# Fitting a minibinder to a helical face of angiotensin-converting enzyme 2

The surface under this binder was mostly helical, a strip of leucines, valines and alanines bordered by charged side chains. It belonged to a Pentapetalae sequence annotated as angiotensin-converting enzyme 2.

Target: MTRQTMICGTAVVLLVHRLIEECLIFNMSKEECMEALSKHANIMPAITSTVWCELEKENKDFFEAYKNTRKEHQTQMVSSSSQKVIPP

The 91-residue, four-helix starting binder: SLHYFLLEKYEELKNGGDPEEIKKEFYENIRDDVYEAAGIMQKIYNGELKLSEEEREYLIYMLDALLENADKLSEENVEAIEEFKKVLEAQ

Structure prediction before any mutation:
């Protein structure tokens, strides 16, 4: 068993969680995040999908709202203007 | 919480200028982030960094989730994950 294999498998779990949080800021879907992390960091999409799904399980209300927000942004592409970030 | 974190990052993005340029910079920095994360994992493995009980529980939980998808991992990756899990459990 090699040191590189161990580093790859375990380092990615903590990193992928943080990277997914960053991807959410950019209004990215799960599939977009899987592609981006695979392209830019050689992270297996299966790892990203696993971590994403676990985050969904622990944050169901957030991800439900997140999907609605993504649909509203795509519908509003024609009209620009100020947006309000509504606090909880 | 995740909601509060995203609100903070959203305000940084708005103040930092062009969202597409910030996203491009994010992509460019990912490889350095991988290197940093690997260094942290080496310290944990060597006993040089101890995690809190909550941090260990979370990491073990996620490692178990990865093992449930073992058919997409090499045999060496599965063995490494199981060994690292034992290191965390012994901490």
């Amino acid at each position: 068993m090699t040191r590189q294999t161990m580093i790859c498998g375990t380092a990615v779990v903590l990193l992928v969680h943080r990277l997914i949080e960053e991807c959410l800021i950019f209004n990215m879907s799960k599939e977009e995040c899987m592609e981006a992390l695979s392209k830019h960091a050689n992270i297996m999409p299966a790892i990203t999908s696993t971590v994403w799904c676990e985050l969904e399980k622990e944050n169901k209300d957030f991800f439900e709202a997140y999907k609605n927000t993504r649909k509203e942004h795509q519908t509003q592409m024609v009209s620009s203007s100020s947006q309000k970030v509504i606090p909880p | 919480s995740l909601h509060y974190f995203l609100l903070e990052k959203y305000e940084e993005l708005k103040n930092g200028g062009d969202p597409e340029e910030i996203k491009k910079e994010f992509y460019e920095n990912i490889r350095d982030d991988v290197y940093e994360a690997a260094g942290i994992m080496q310290k944990i493995y060597n006993g040089e960094l101890k995690l809190s009980e909550e941090e260990r529980e979370y990491l073990i939980y996620m490692l178990d989730a990865l093992l449930e998808n073992a058919d997409k991992l090499s045999e060496e990756n599965v063995e490494a994950i199981e060994e690292f899990k034992k290191v965390l459990e012994a901490q």

All structures and binding outcomes here were computed, not measured. In each round, a script made replacements in the best design so far, the incumbent.

## Helix 2 and the flanking helices

Round 1 made D33V and N69L. Binder Asp33 had formed a salt bridge with target Arg18, and binder Asn69 a hydrogen bond with target Thr50. Predicted binding was worse than the starting design's, so the start stayed. The variant could not be placed reliably, perhaps because neither new side chain could supply those polar links.

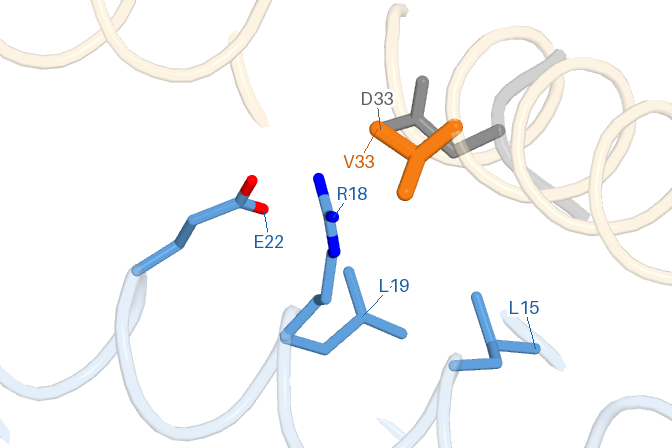
D33V beside target Leu15, Arg18, Leu19 and Glu22, with the old side chain gray, the new one orange and target residues blue. In every panel, a dashed line is a polar contact in that particular model; some don't hold up in repeat predictions, and the text doesn't count them.

Round 2 combined D33Y, V34Y, Y61K and N77Q. The first three positions had touched target Arg18, Leu15 and Glu54 respectively, while binder Asn77 had no regular partner. The variant looked like a better binder in prediction and became the incumbent. Tyr33 lay against target Arg18, Leu19 and Glu22, Tyr34 kept target Leu15, Lys61 formed a salt bridge with target Glu58, and Gln77 grazed the surface. Binder Ala37 and Ile40 also reached target Leu14, suggesting a better-seated helix 2, though no single replacement could be credited.

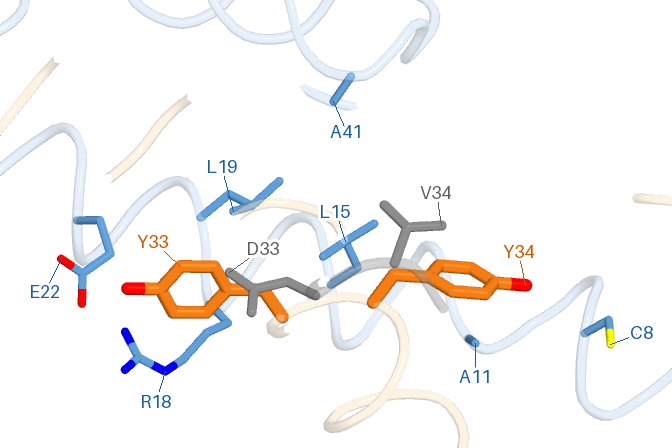
D33Y and V34Y with target Leu15, Arg18, Leu19 and Glu22.

Round 3 tried L66M and A80L, where the old residues had touched target Ile47 and Thr50, and target Gly9, respectively. The target was expected to be bound less well than by the incumbent, which stayed. Met66 traded target Thr50 for Val13, and Leu80 added target Met6. These contacts did not explain the decline.

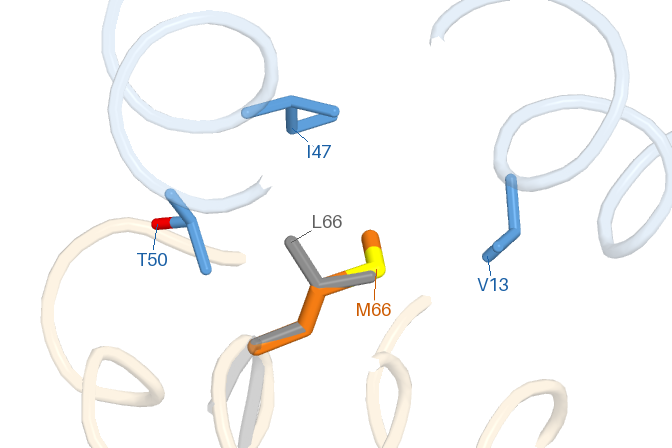
L66M among target Val13, Ile47 and Thr50.

Round 4 paired Y27P with L66M. Binder Tyr27 had rested on target Ala36 and His40, and Leu66 on target Ile47 and Thr50. Predicted binding was far worse than the incumbent's, and the pair was dropped. No dependable complex emerged, plausibly because proline, lacking a backbone amide hydrogen, disrupted helix 2.

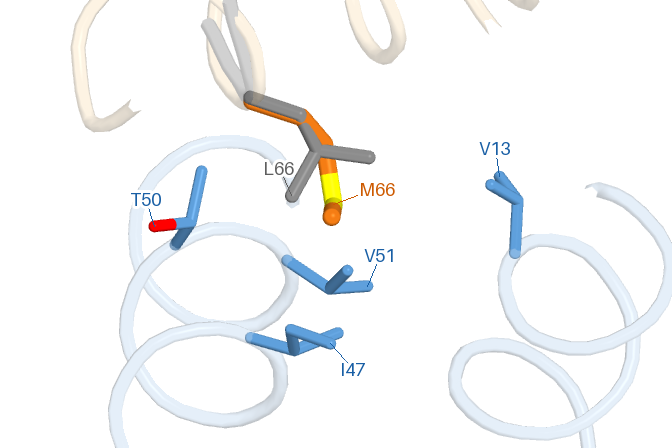
L66M, laid onto the earlier design's pose, near target Val13, Ile47, Thr50 and Val51.

Round 5 made Y33V and Q42M. Binder Tyr33 had covered target Arg18, Leu19 and Glu22, while Gln42 met target Ile7. The modelled variant looked like a far worse binder and was discarded. Its placement was uncertain, as with the earlier Val33, suggesting that valine was too short here or too poor a helix former.

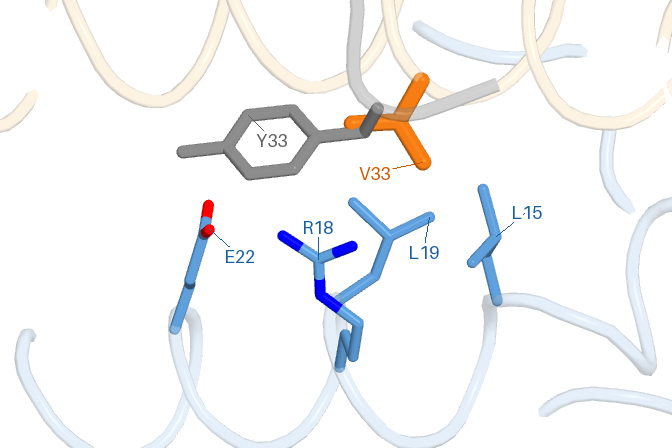
Y33V facing target Leu15, Arg18, Leu19 and Glu22.

Round 6 introduced A65I and A80V, at alanines that had touched target Glu54 and Gly9 respectively. The target was predicted to be bound about as well as by the incumbent, which remained. Ile65 met target Thr50, and Val80 met target Met6 and Ile7. New contacts with target Cys8 may have offset losses at the target's glutamates.

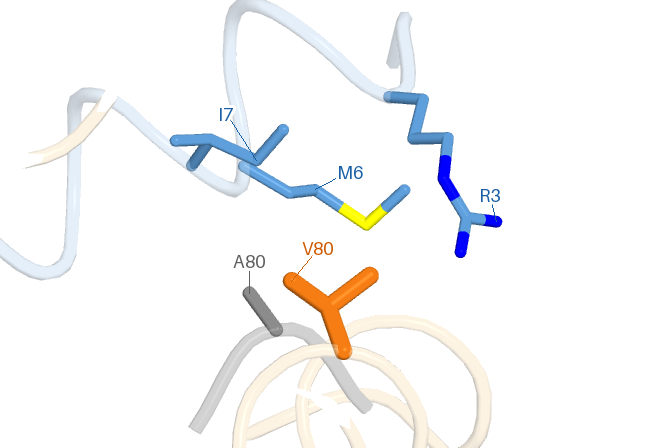
A80V near target Arg3, Met6 and Ile7, with the old binder laid onto the new pose.

Round 7 tested Y34V and K61E. Binder Tyr34 had leaned on target Leu15, and Lys61 had paired with target Glu58. Computed binding was worse than the incumbent's, so neither was kept. Val34 still reached target Leu15, but Glu61 sat near target Glu54 and Glu58, where like charges probably repelled.

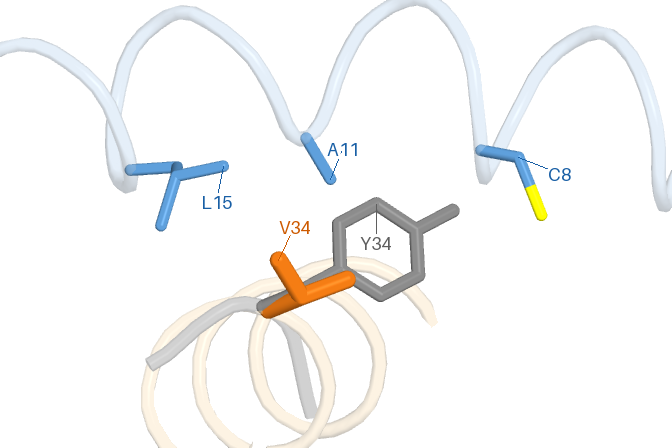
Y34V beside target Cys8, Ala11 and Leu15.

## Helix 1 and the target's charged border

Round 8 combined H3L, Y33V, A38R and Y58Q. Binder His3 had touched target Phe62, Tyr33 had covered the target's Arg18 patch, Ala38 had brushed target Ile7 and Ala11, and Tyr58 had hydrogen-bonded to target His17. In prediction this looked like a far worse binder, and it was rejected. Another Val33 design had no trustworthy placement, although crowding by binder Arg38 could also have contributed.

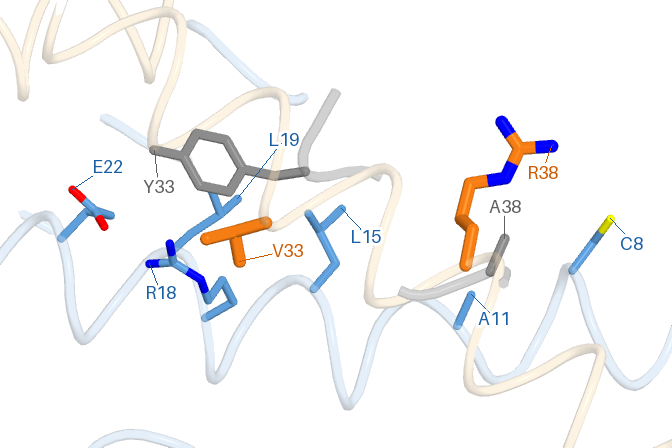
Y33V and A38R, laid onto the earlier design's pose, with target Cys8, Ala11, Leu15 and Arg18.

Round 9 made L7F and K9W. Binder Leu7 had touched target Pro88, while Lys9 lay on target Ile25, near target Arg18 and salt-bridged to target Glu22. The target was expected to be bound less well, so the incumbent stood. Phe7 found no lasting partner, and Trp9 kept target Ile25 while hydrogen-bonding to target Glu22, possibly a poor exchange for a charge pair.

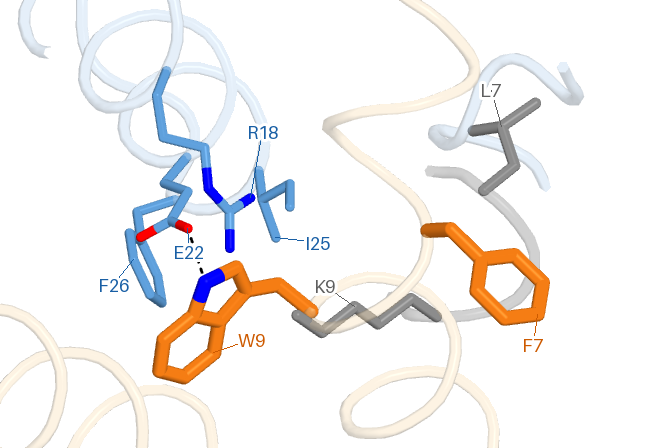
K9W and L7F with target Arg18, Glu22, Ile25 and Phe26, the old binder laid onto the new pose.

Round 10 applied Y33D and Y34V to the tyrosines covering target Leu15, Arg18, Leu19 and Glu22. Predicted binding fell below the incumbent's, and the tyrosines stayed. Both new residues touched target Leu15, but binder Ala37, Ile40 and Met41 all lost target Leu14. The rings apparently helped position the next stretch of helix.

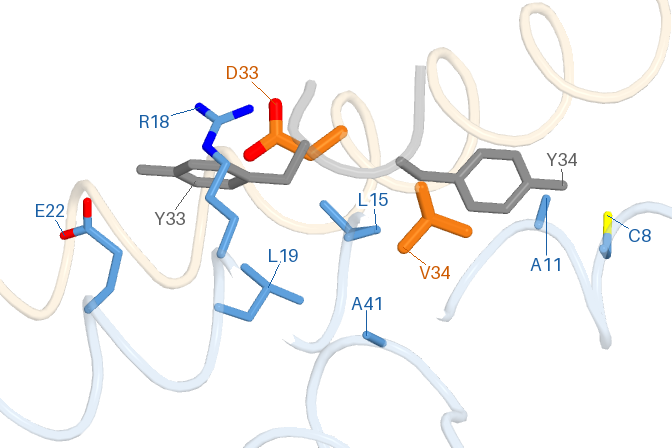
Y33D and Y34V against target Leu15, Arg18, Leu19, Glu22 and Ala41.

Round 11 tried Y58F and N69D. Binder Tyr58 had hydrogen-bonded to target His17 and touched target Glu58, while Asn69 skimmed target Thr50. The modelled variant looked neither better nor worse and was not adopted. Phe58 settled against target Glu54, Leu55 and Glu58, and Asp69 had no consistent contact. The tyrosine's hydrogen bond seemed dispensable.

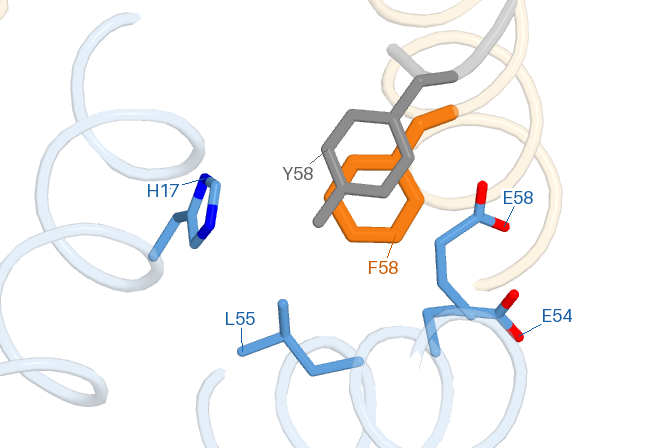
Y58F among target His17, Glu54, Leu55 and Glu58.

Round 12 paired L6A with A37M. Binder Leu6 had nestled among target Glu21, Leu24, Ile25 and Phe62, and Ala37 against target Leu14 and Leu15. The target was predicted to be bound about equally well, leaving the incumbent in place. Ala6 only grazed target Ile25, while Met37 kept both leucines. Either both sites were tolerant or the effects cancelled.

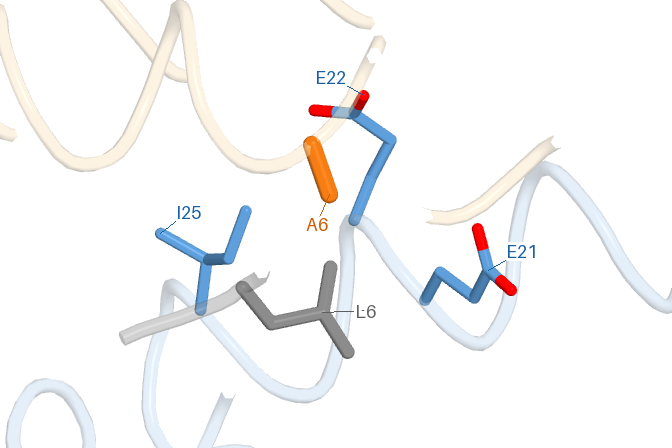
L6A near target Glu21, Glu22 and Ile25, with the old binder laid onto the new pose.

Round 13 made Y33D and K61Y, at the ring over the target's Arg18 patch and the lysine paired with target Glu58. Computed binding was weaker than the incumbent's, and both were dropped. Tyr61 hydrogen-bonded to target Glu54. Asp33 regained its salt bridge with target Arg18 but sat near target Glu22, suggesting that this mixed-charge patch suited a neutral ring better.

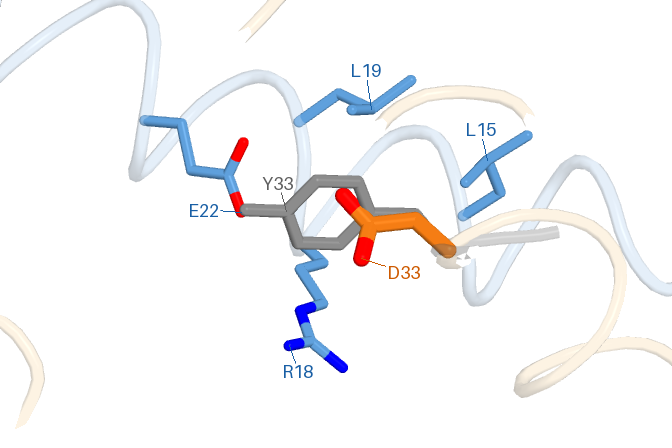
Y33D beside target Leu15, Arg18, Leu19 and Glu22.

## Helices 2 and 3 across the nonpolar strip

Round 14 combined Y58F and M62L. Binder Tyr58 had contacted target His17 and Glu58, and Met62 target Val51 and Glu54. The variant looked like a better binder in prediction and took over as incumbent. Phe58 again reached target Leu55, while Leu62 kept methionine's partners and added target Val13. Since Y58F had changed little alongside N69D, the less flexible leucine may have helped, though it was never tested alone.

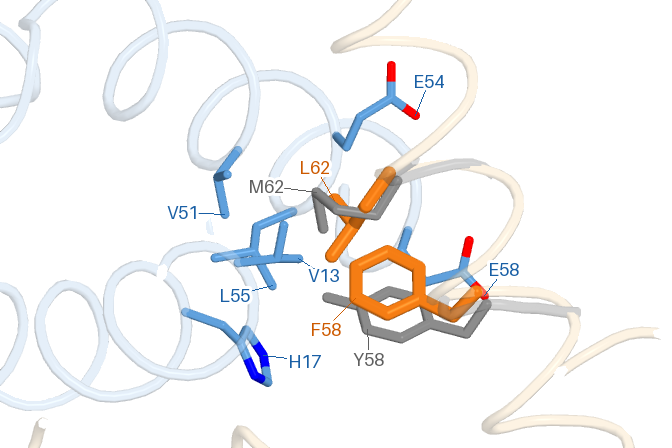
Y58F and M62L with target Val13, His17, Val51, Glu54, Leu55 and Glu58.

Round 15 brought E28D, Y33D, F58Y and Q77N. Binder Glu28 and Gln77 had lacked stable partners, Tyr33 had covered the target's Arg18 patch, and Phe58 had touched target Glu54, Leu55 and Glu58. The target was expected to be bound less well, and the incumbent held. Asp33 paired with target Arg18 and Tyr58 with target His17, while the other two made little or no contact. Those polar links apparently could not repay the lost packing.

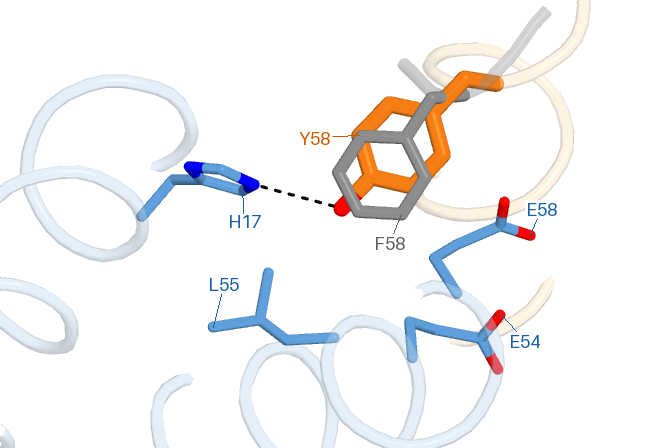
F58Y near target His17, Glu54, Leu55 and Glu58.

Round 16 made M41A and Q42E. Binder Met41 had touched target Ile7, Thr10 and Leu14, and Gln42 target Ile7. Predicted binding was better than the incumbent's, and both were carried forward. Binder Ala41 retained only target Thr10, and Glu42 kept target Ile7. Binder Tyr34 and Ala37 gained target Ala11, and Tyr45 gained target Met6, although binder Lys61 lost its salt bridge. A smaller side chain may have let helix 2 settle closer, but the replacements were not separated.

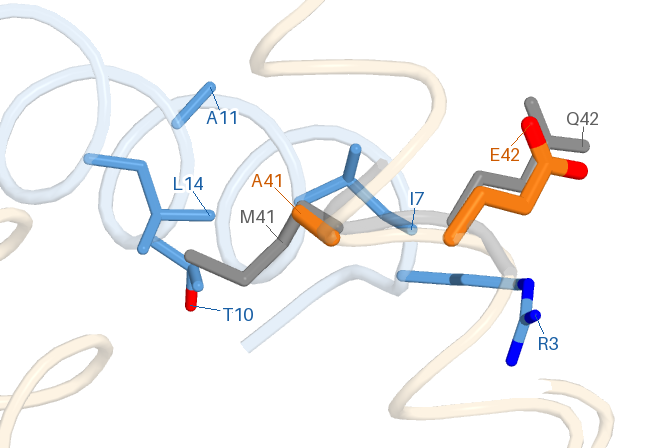
M41A and Q42E with target Arg3, Ile7, Thr10, Ala11 and Leu14.

Round 17 tested L6A and F26M. Binder Leu6 had touched target Leu24, Ile25 and Phe62, and binder Phe26 the target's Leu19, Glu22, Cys23 and Phe26. The modelled variant looked on par with the incumbent, which stayed. Ala6 made only glancing contact, and Met26 kept target Glu22 and Phe26. Salt bridges from binder Glu36 and Lys61 to target Arg18 and Glu58 perhaps compensated.

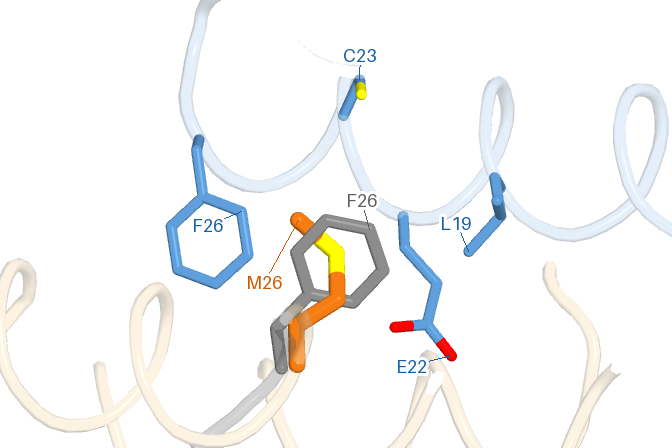
F26M against target Leu19, Glu22, Cys23 and Phe26.

## The whole interface

The best design came from round 16 and carried D33Y, V34Y, M41A, Q42E, Y58F, Y61K, M62L and N77Q. It was predicted to bind far better than the start, with a confidently modelled interface.

Its sequence: SLHYFLLEKYEELKNGGDPEEIKKEFYENIRDYYYEAAGIAEKIYNGELKLSEEEREFLIKLLDALLENADKLSEEQVEAIEEFKKVLEAQ

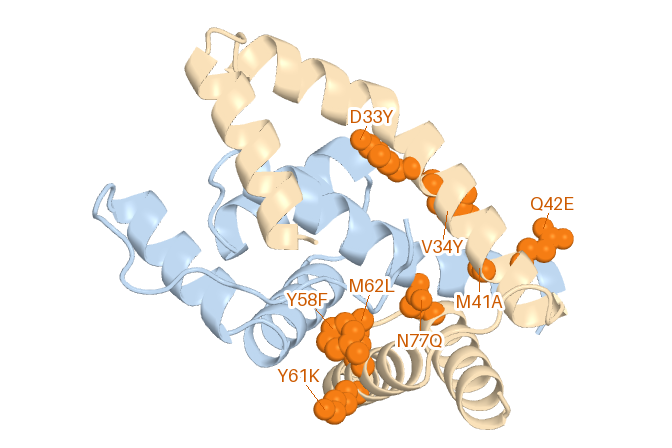
The final complex, with the target pale blue, the binder pale orange and side chains that differ from the start as orange spheres.

The predictions favored a binder whose helix 2 lay closely along the target from Ile7 to Glu22. That meant tyrosines at binder positions 33 and 34, over target Leu15, Arg18, Leu19 and Glu22, and a small alanine at 41 together with glutamate at 42. On helix 3, they favored nonpolar Phe58 and Leu62 against target Leu55 and Val51, with Lys61 near the target's glutamates. Binder positions 6, 26, 37 and 65 appeared more forgiving in the combinations tried.

The predictions disfavored designs with valine or aspartate at binder position 33, proline within helix 2, glutamate at 61, methionine at 66, or aromatic rings at 7 and 9, though each was tested alongside other replacements. Overall, they preferred a close fit along the helices to the preservation of any one salt bridge or hydrogen bond.